User: How does a nanobody grip a site made mostly of strands, where oily methionine, isoleucine and aromatic side chains lie among charged and polar ones? My target is a YokE-like PH domain-containing protein from Macrococcus.

Target: MSELFNENELSPSEKRGPGVVGTIEFQMGDQTEFTGEYMPTNKRFFMIVDMNGQPYQRVMSYDEIKGVEVEDDAVIVEFSIGKIKMRDIGNGTAQVFADFVNEHIK

Starting nanobody: EVQLLESGGGEVQPGGSLRLSCAASGFTVDDYPMHWYRQAPGKQREWVSTIFWTGGTFYAESVKGRFTISRDNAKNTLYLQMSSLRAEDTAVYYCARLNLSSGEPAVWGQGTLVTVKP

In silico complex, binder last:
């Protein structure tokens, strides 16, 4: 599974952390999932989603994230607006990602 | 108070176009996944389209290529641009902010009627 994250989004002093690529569960009608990536950095949190071959991203501060749980080989990220599960992680390691993000939540 | 108010419905000929609007108050539309649903007479409410908080869009197969969901943060408004309308698109259209995995309650608008003449 190829990364969706573009290194050019980083500021000069920003370092990428341990990202994950997988299947984001999000139900709307008969559609229940899409490919996504979480890329945490030493400063910010990137959420990137592939929508019909087009990447869309949202950049968040760690203040918008309440926590990350690992369930088997999936991550559950609790954002201020709710929890979103990513399963079938094909790039990155769920526990490494979760530990990094939880360390950066103040 | 959180509210959604749809407008822009009306009667249209087959092949015509309409733009529906959904004015939001009490929250910022860009911060949530936002949805359009519709309900034809005698049928269950069905999903039409979603714009995810990252800006990505999703469509039911029956409307793909004909409808476009969008939002305008300055006006705090969700839109549904409908084109190539067909009789089967006749329905009351609702916008919604749905609670998928959060503690916040679902919010629905009152609906706006779209009638495509036979």
């Amino acid at each position: 599974m190829s990364e969706l994250f573009n290194e050019n989004e980083l500021s000069p002093s920003e370092k990428r952390g341990p990202g994950v690529v997988g299947t984001i569960e999000f139900q709307m009608g008969d559609q229940t999932e899409f490919t996504g990536e979480y890329m945490p950095t030493n400063k910010r949190f990137f959420m990137i989603v592939d929508m019909n071959g087009q990447p869309y991203q949202r950049v968040m501060s760690y203040d918008e994230i309440k926590g990350v749980e690992v369930e088997d080989d999936a991550v559950i990220v609790e954002f201020s607006i709710g929890k979103i599960k990513m399963r079938d992680i094909g790039n990155g390691t769920a526990q490494v990602f979760a530990d990094f993000v939880n360390e950066h939540i103040k | 108070e959180v509210q959604l108010l749809e407008s822009g419905g009306g009667e249209v000929q087959p092949g015509g176009s309409l733009r529906l609007s959904c004015a939001a108050s009490g929250f910022t539309v860009d911060d949530y996944p936002m949805h359009w649903y519709r309900q034809a007479p005698g049928k269950q409410r069905e999903w039409v389209s979603t714009i995810f908080w990252t800006g990505g869009t999703f469509y039911a197969e029956s409307v793909k290529g004909r409808f476009t969901i969008s939002r305008d943060n300055a006006k705090n408004t969700l839109y549904l641009q409908m084109s190539s309308l067909r009789a089967e698109d006749t329905a009351v259209y609702y916008c919604a902010r749905l609670n998928l995995s959060s503690g916040e309650p679902a919010v629905w608008g009152q609906g706006t009627l779209v009638t495509v003449k036979p």

Expert: It has to cover nonpolar surface while leaving polar groups water or a partner. Every structure and effect described here is computed rather than measured. Numbering is sequential along each chain, not an antibody scheme, and each variant is compared with the parent sequence, the best design so far.

User: Does F52W/F58K improve binding?

Expert: No, predicted binding worsens. In CDR2, Phe52 touches target Phe26, Met47, Val49 and Met51, while Phe58 covers target Met28, Phe34 and Met51. The variant has no reliable pose; extra bulk or charge may suit this oily patch poorly.

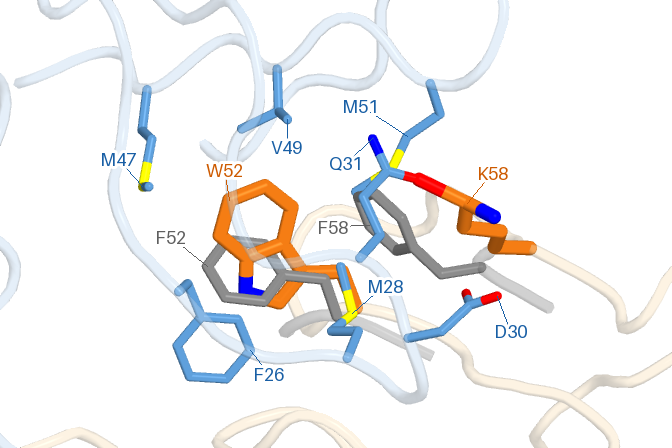
F52W/F58K near target Phe26, Met28 and Met51, with old side chains gray, new ones orange and target residues blue. In every panel, a dashed line is a polar contact in that particular model; only those that persist from model to model count as bonds in the text.

User: Can I order W53Q without worrying about losing binding?

Expert: No, binding is expected to drop. CDR2's Trp53 lies against target Met47, Arg58, Phe79, Ile81 and Ile84. Smaller, polar glutamine probably cannot replace that surface, though the variant's placement is uncertain.

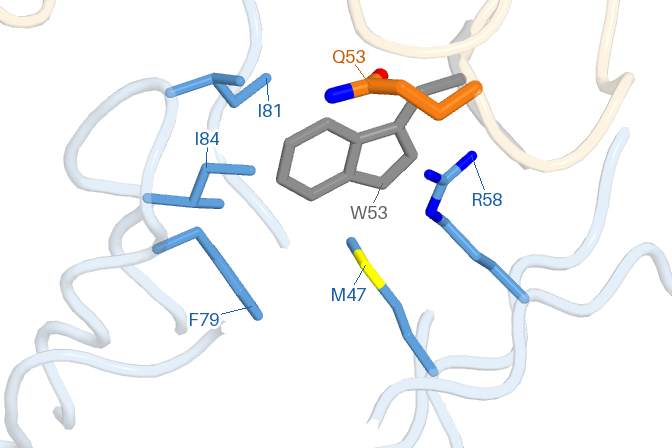
W53Q laid onto the parent's pose, beside target Met47, Arg58 and Ile81.

User: Good or bad for binding: F52I/T54S?

Expert: Good, by prediction, and both CDR2 mutations are carried forward. Ile52 keeps target Phe26 and Met51, trading Met47 and Val49 for Tyr56. Ser54 only grazes target Tyr56 and Gln57, where threonine packs closely. The pose shifts, perhaps because smaller side chains let the loop settle differently.

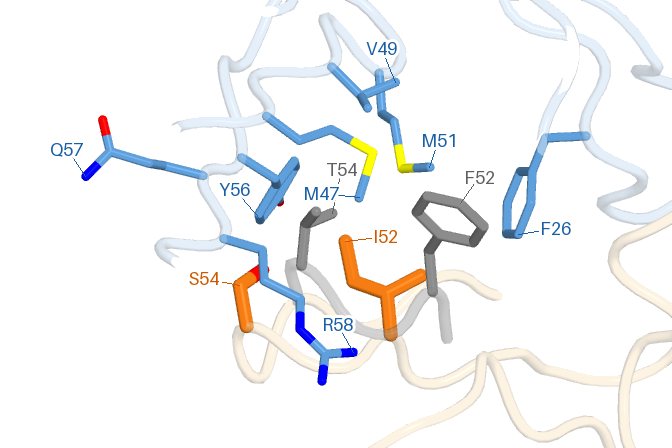
F52I/T54S with target Phe26, Met51, Tyr56 and Gln57.

User: Does P33F improve binding?

Expert: Yes, modelled binding improves, and it joins the parent sequence. This CDR1 proline touches target Phe26; phenylalanine also reaches target Met51. The added nonpolar contact plausibly outweighs a lost backbone hydrogen bond between binder Ser101 and target Lys83.

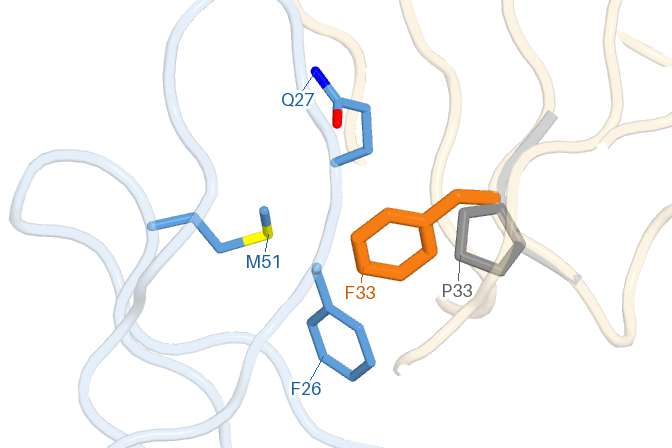
P33F with target Phe26, Gln27 and Met51.

User: Can I safely order T50I/L100I?

Expert: No, predicted binding falls sharply. CDR2 position 50 touches target Met28 either way, but CDR3 position 100 loses target Phe26 and Ile81, keeping only Ile84. Binder Asp31 also loses its salt bridge to target Arg58. Either mutation could be responsible.

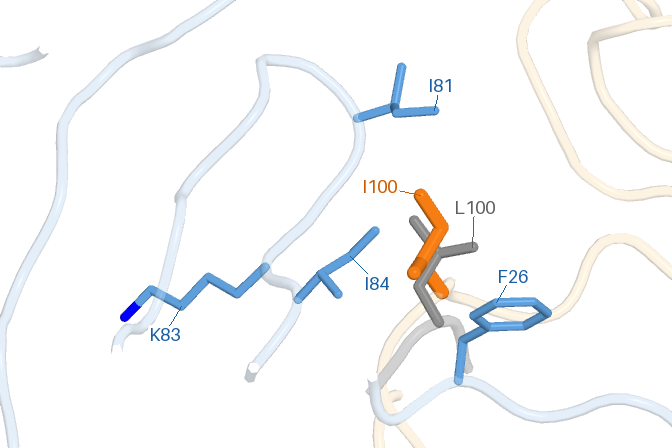
L100I with target Phe26, Ile81 and Ile84.

User: Good or bad: T50W?

Expert: Very bad, in the prediction. Binder Thr50 rests against target Met28, and with tryptophan no dependable pose emerges. There may be too little room for so large a ring.

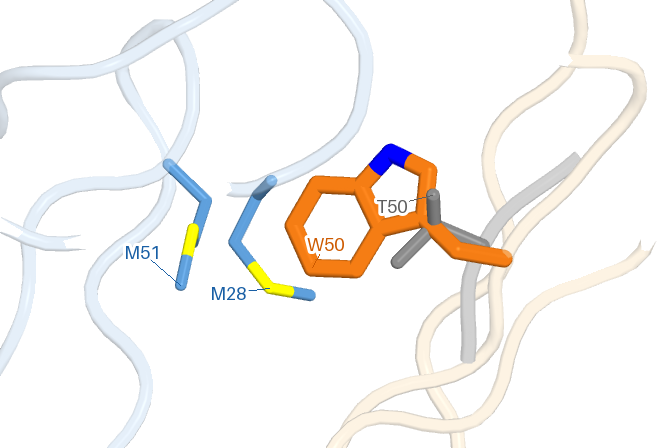
T50W with target Met28 and Met51.

User: Does Y32W/A106D improve binding?

Expert: Yes, the predicted gain is large, and both are kept. In CDR1, Trp32 stays against target Ile81, giving up tyrosine's hydrogen bond to that residue's backbone. CDR3 position 106 has no steady contact before or after. Elsewhere, binder Leu98 moves from target Gln27 to Phe26, and binder Gly103 gains a backbone hydrogen bond with target Gln27. CDR3 may sit better, but neither mutation can be credited alone.

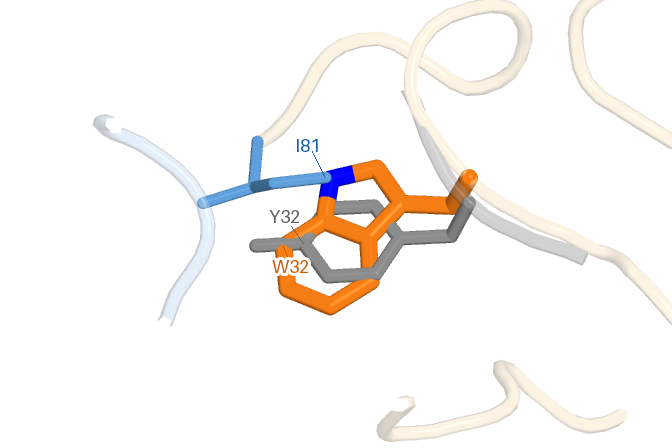
Y32W with target Ile81.

User: Can I order L100Y without losing binding?

Expert: Yes, binding is expected to hold steady. Tyrosine keeps leucine's contacts with target Phe26 and Ile84 and adds Ile81, without evident benefit. The parent sequence keeps Leu100.

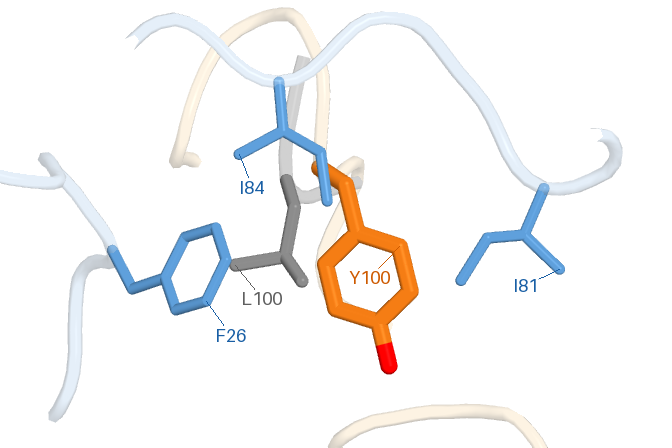
L100Y with target Phe26, Ile81 and Ile84.

User: Good or bad: E104M?

Expert: Neither, as computed, so it is not kept. CDR3's Glu104 only brushes target Gln27, whereas methionine packs against it. Covering a polar side chain probably earns little.

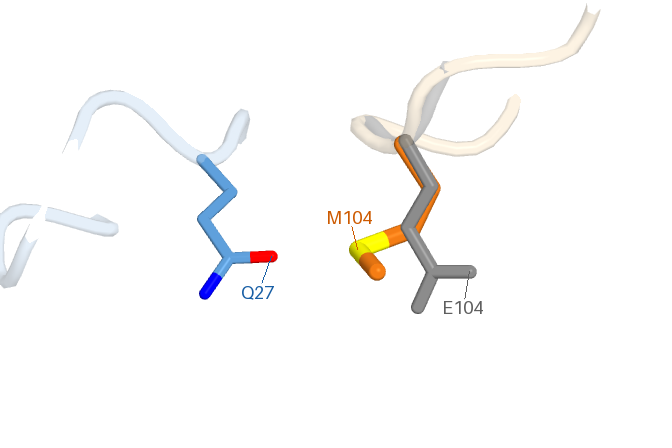
E104M with target Gln27.

User: Does F33G/L100R improve binding?

Expert: No, predicted binding is far worse, with no trustworthy pose. Binder Phe33 and Leu100 both touch target Phe26. Removing one side chain and charging the other plausibly dismantles that nonpolar cluster.

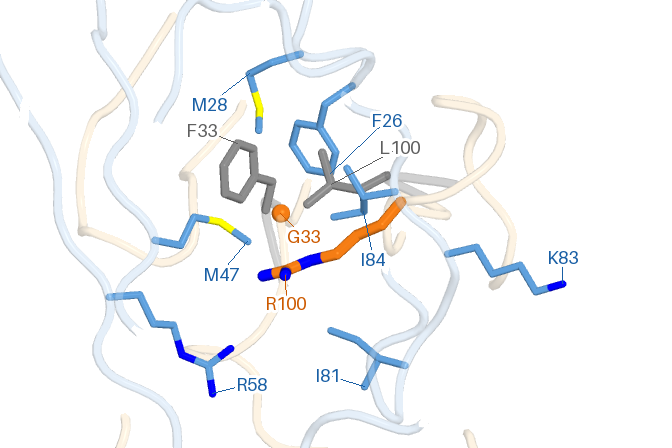
F33G/L100R with target Phe26, Met28 and Ile84.

User: Can I order S54T/L100F without worry?

Expert: Yes, modelled binding stays about level, and the parent sequence stands. Like serine, Thr54 only skims target Tyr56 and Gln57, now also Arg58. Phe100 preserves leucine's contacts with target Phe26 and Ile84.

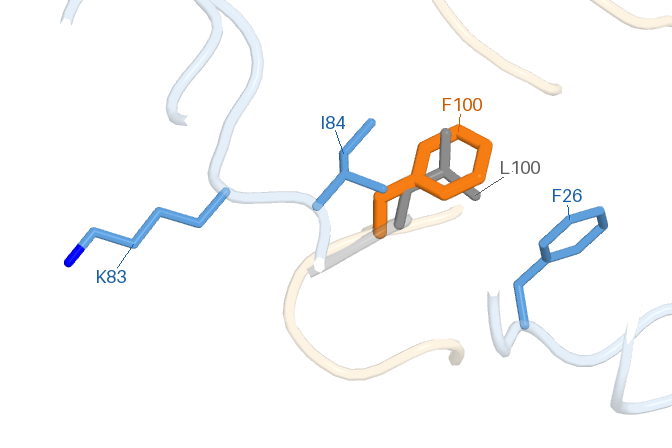
L100F with target Phe26, Lys83 and Ile84.

User: Good or bad: I52L/G103P?

Expert: Bad, by a wide predicted margin, and the variant cannot be placed reliably. Binder Gly103 pairs with target Gln27's backbone, which proline, rigid and lacking an amide hydrogen, could prevent. Leucine might also fit target Met51 and Tyr56 less well than Ile52.

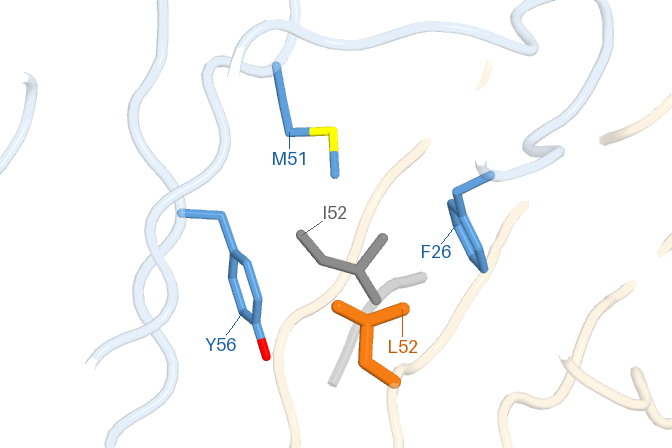
I52L with target Phe26, Met51 and Tyr56.

User: Does L98S/L100F improve binding?

Expert: No, computed binding drops steeply, leaving no convincing pose. Both CDR3 leucines touch target Phe26. Since L100F is tolerated alongside S54T, losing Leu98's nonpolar side chain is the likelier cause, though it is not tested alone.

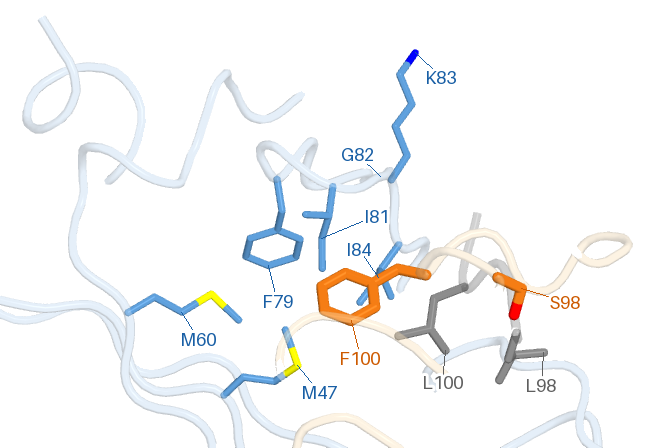
L98S/L100F with target Met47, Phe79, Ile81 and Ile84.

User: Can I safely order I52T/E104Y?

Expert: No, a large loss is predicted. Thr52 still meets target Met51 and Tyr56, and Tyr104 lies more fully against target Gln27 than glutamate does, so the contacts do not explain it. A hydroxyl in Ile52's oily surroundings is one possible cost.

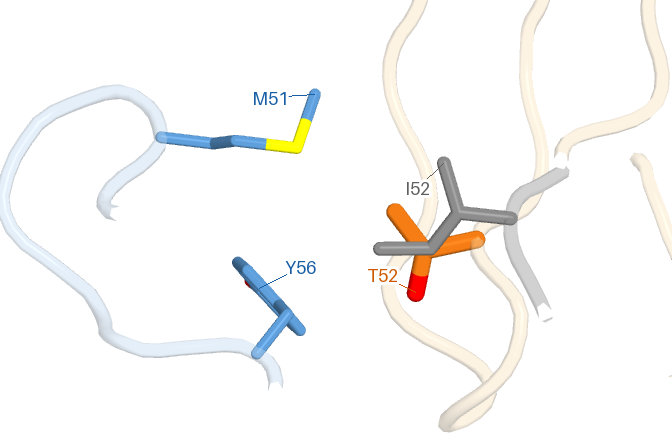
I52T with target Met51 and Tyr56.

User: Good or bad: D31S/S101Y?

Expert: Neither, by prediction, so the parent sequence stays. In CDR1, Ser31 replaces the salt bridge to target Arg58 with a hydrogen bond. In CDR3, Tyr101 still bonds to target Lys83's backbone and adds packing against target Ile76, Lys83 and Lys85. The effects may be small or may cancel.

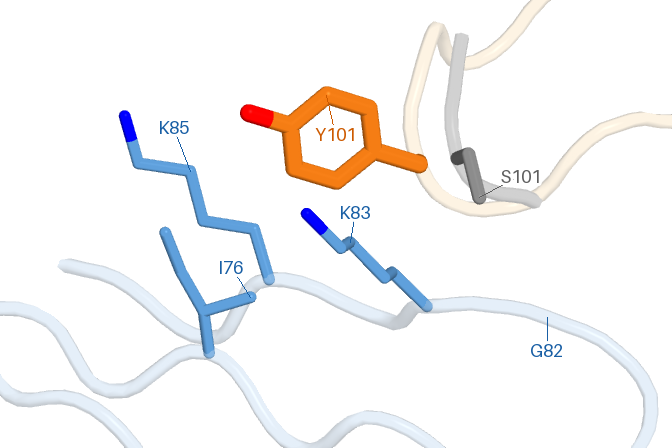
S101Y with target Ile76, Lys83 and Lys85.

User: Does G103N improve binding?

Expert: No, modelled binding is much worse. Asparagine touches target Phe26 and Gln27 and hydrogen-bonds to the latter's backbone, but glycine's backbone-to-backbone bond is gone. That close pairing may require a residue without a side chain.

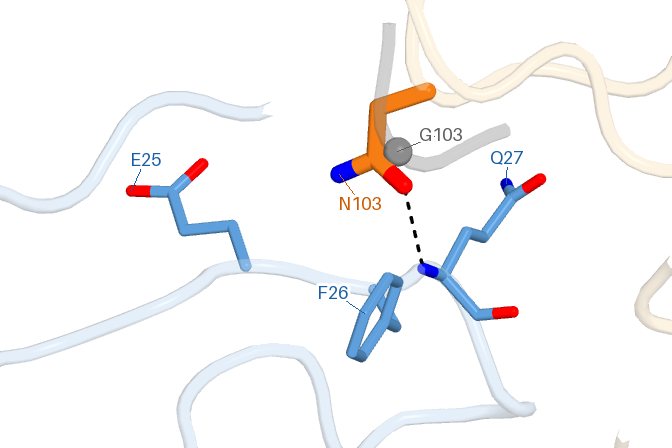
G103N with target Glu25, Phe26 and Gln27.

User: Can I order G55D/F58K without losing binding?

Expert: No, binding is expected to fall heavily, and the pose is unresolved. CDR2's Gly55 has no steady contact, while Phe58 covers target Met28, Met51 and Tyr56. Lysine probably suits that patch poorly, but both variants containing F58K carry another mutation, and replacing glycine could strain the loop.

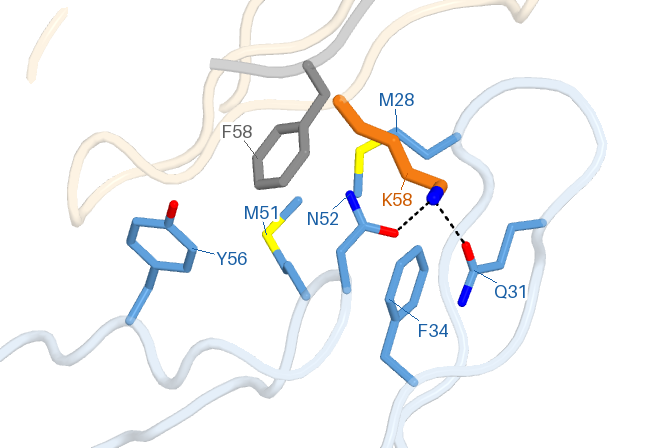
F58K with target Met28, Met51 and Tyr56.

User: Which design ranks best overall?

Expert: The one carrying Y32W/P33F/F52I/T54S/A106D. Its predicted binding is far better than the start's, with a confidently modelled interface.

Final nanobody: EVQLLESGGGEVQPGGSLRLSCAASGFTVDDWFMHWYRQAPGKQREWVSTIIWSGGTFYAESVKGRFTISRDNAKNTLYLQMSSLRAEDTAVYYCARLNLSSGEPDVWGQGTLVTVKP

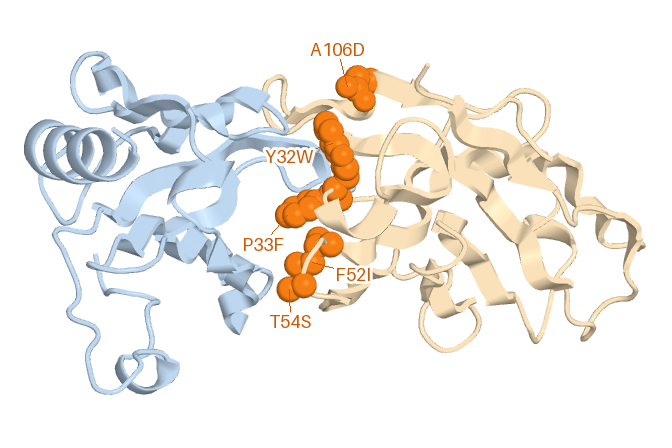
The final complex, target pale blue and binder pale orange, with side chains that differ from the start as orange spheres.

User: What does this target want from a binder?

Expert: The predictions favor nonpolar cover for target Phe26, Met28, Met51 and Tyr56, supplied by aromatic binder Phe33, Phe58 and framework Trp47, and aliphatic Ile52, Leu98 and Leu100. Binder position 100 also accepts tyrosine or phenylalanine. They favor large rings at binder Trp32, against target Ile81, and binder Trp53, against target Met47 and Arg58.

Among polar contacts, they favor glycine at binder position 103, pairing with target Gln27's backbone. Binder Asp31 and Ser101 bond to target Arg58 and Lys83 respectively, but appear more replaceable. They argue against great bulk at binder position 50, a side chain at 103, and polar or charged replacements in the nonpolar core, although much of that last evidence comes from paired mutations.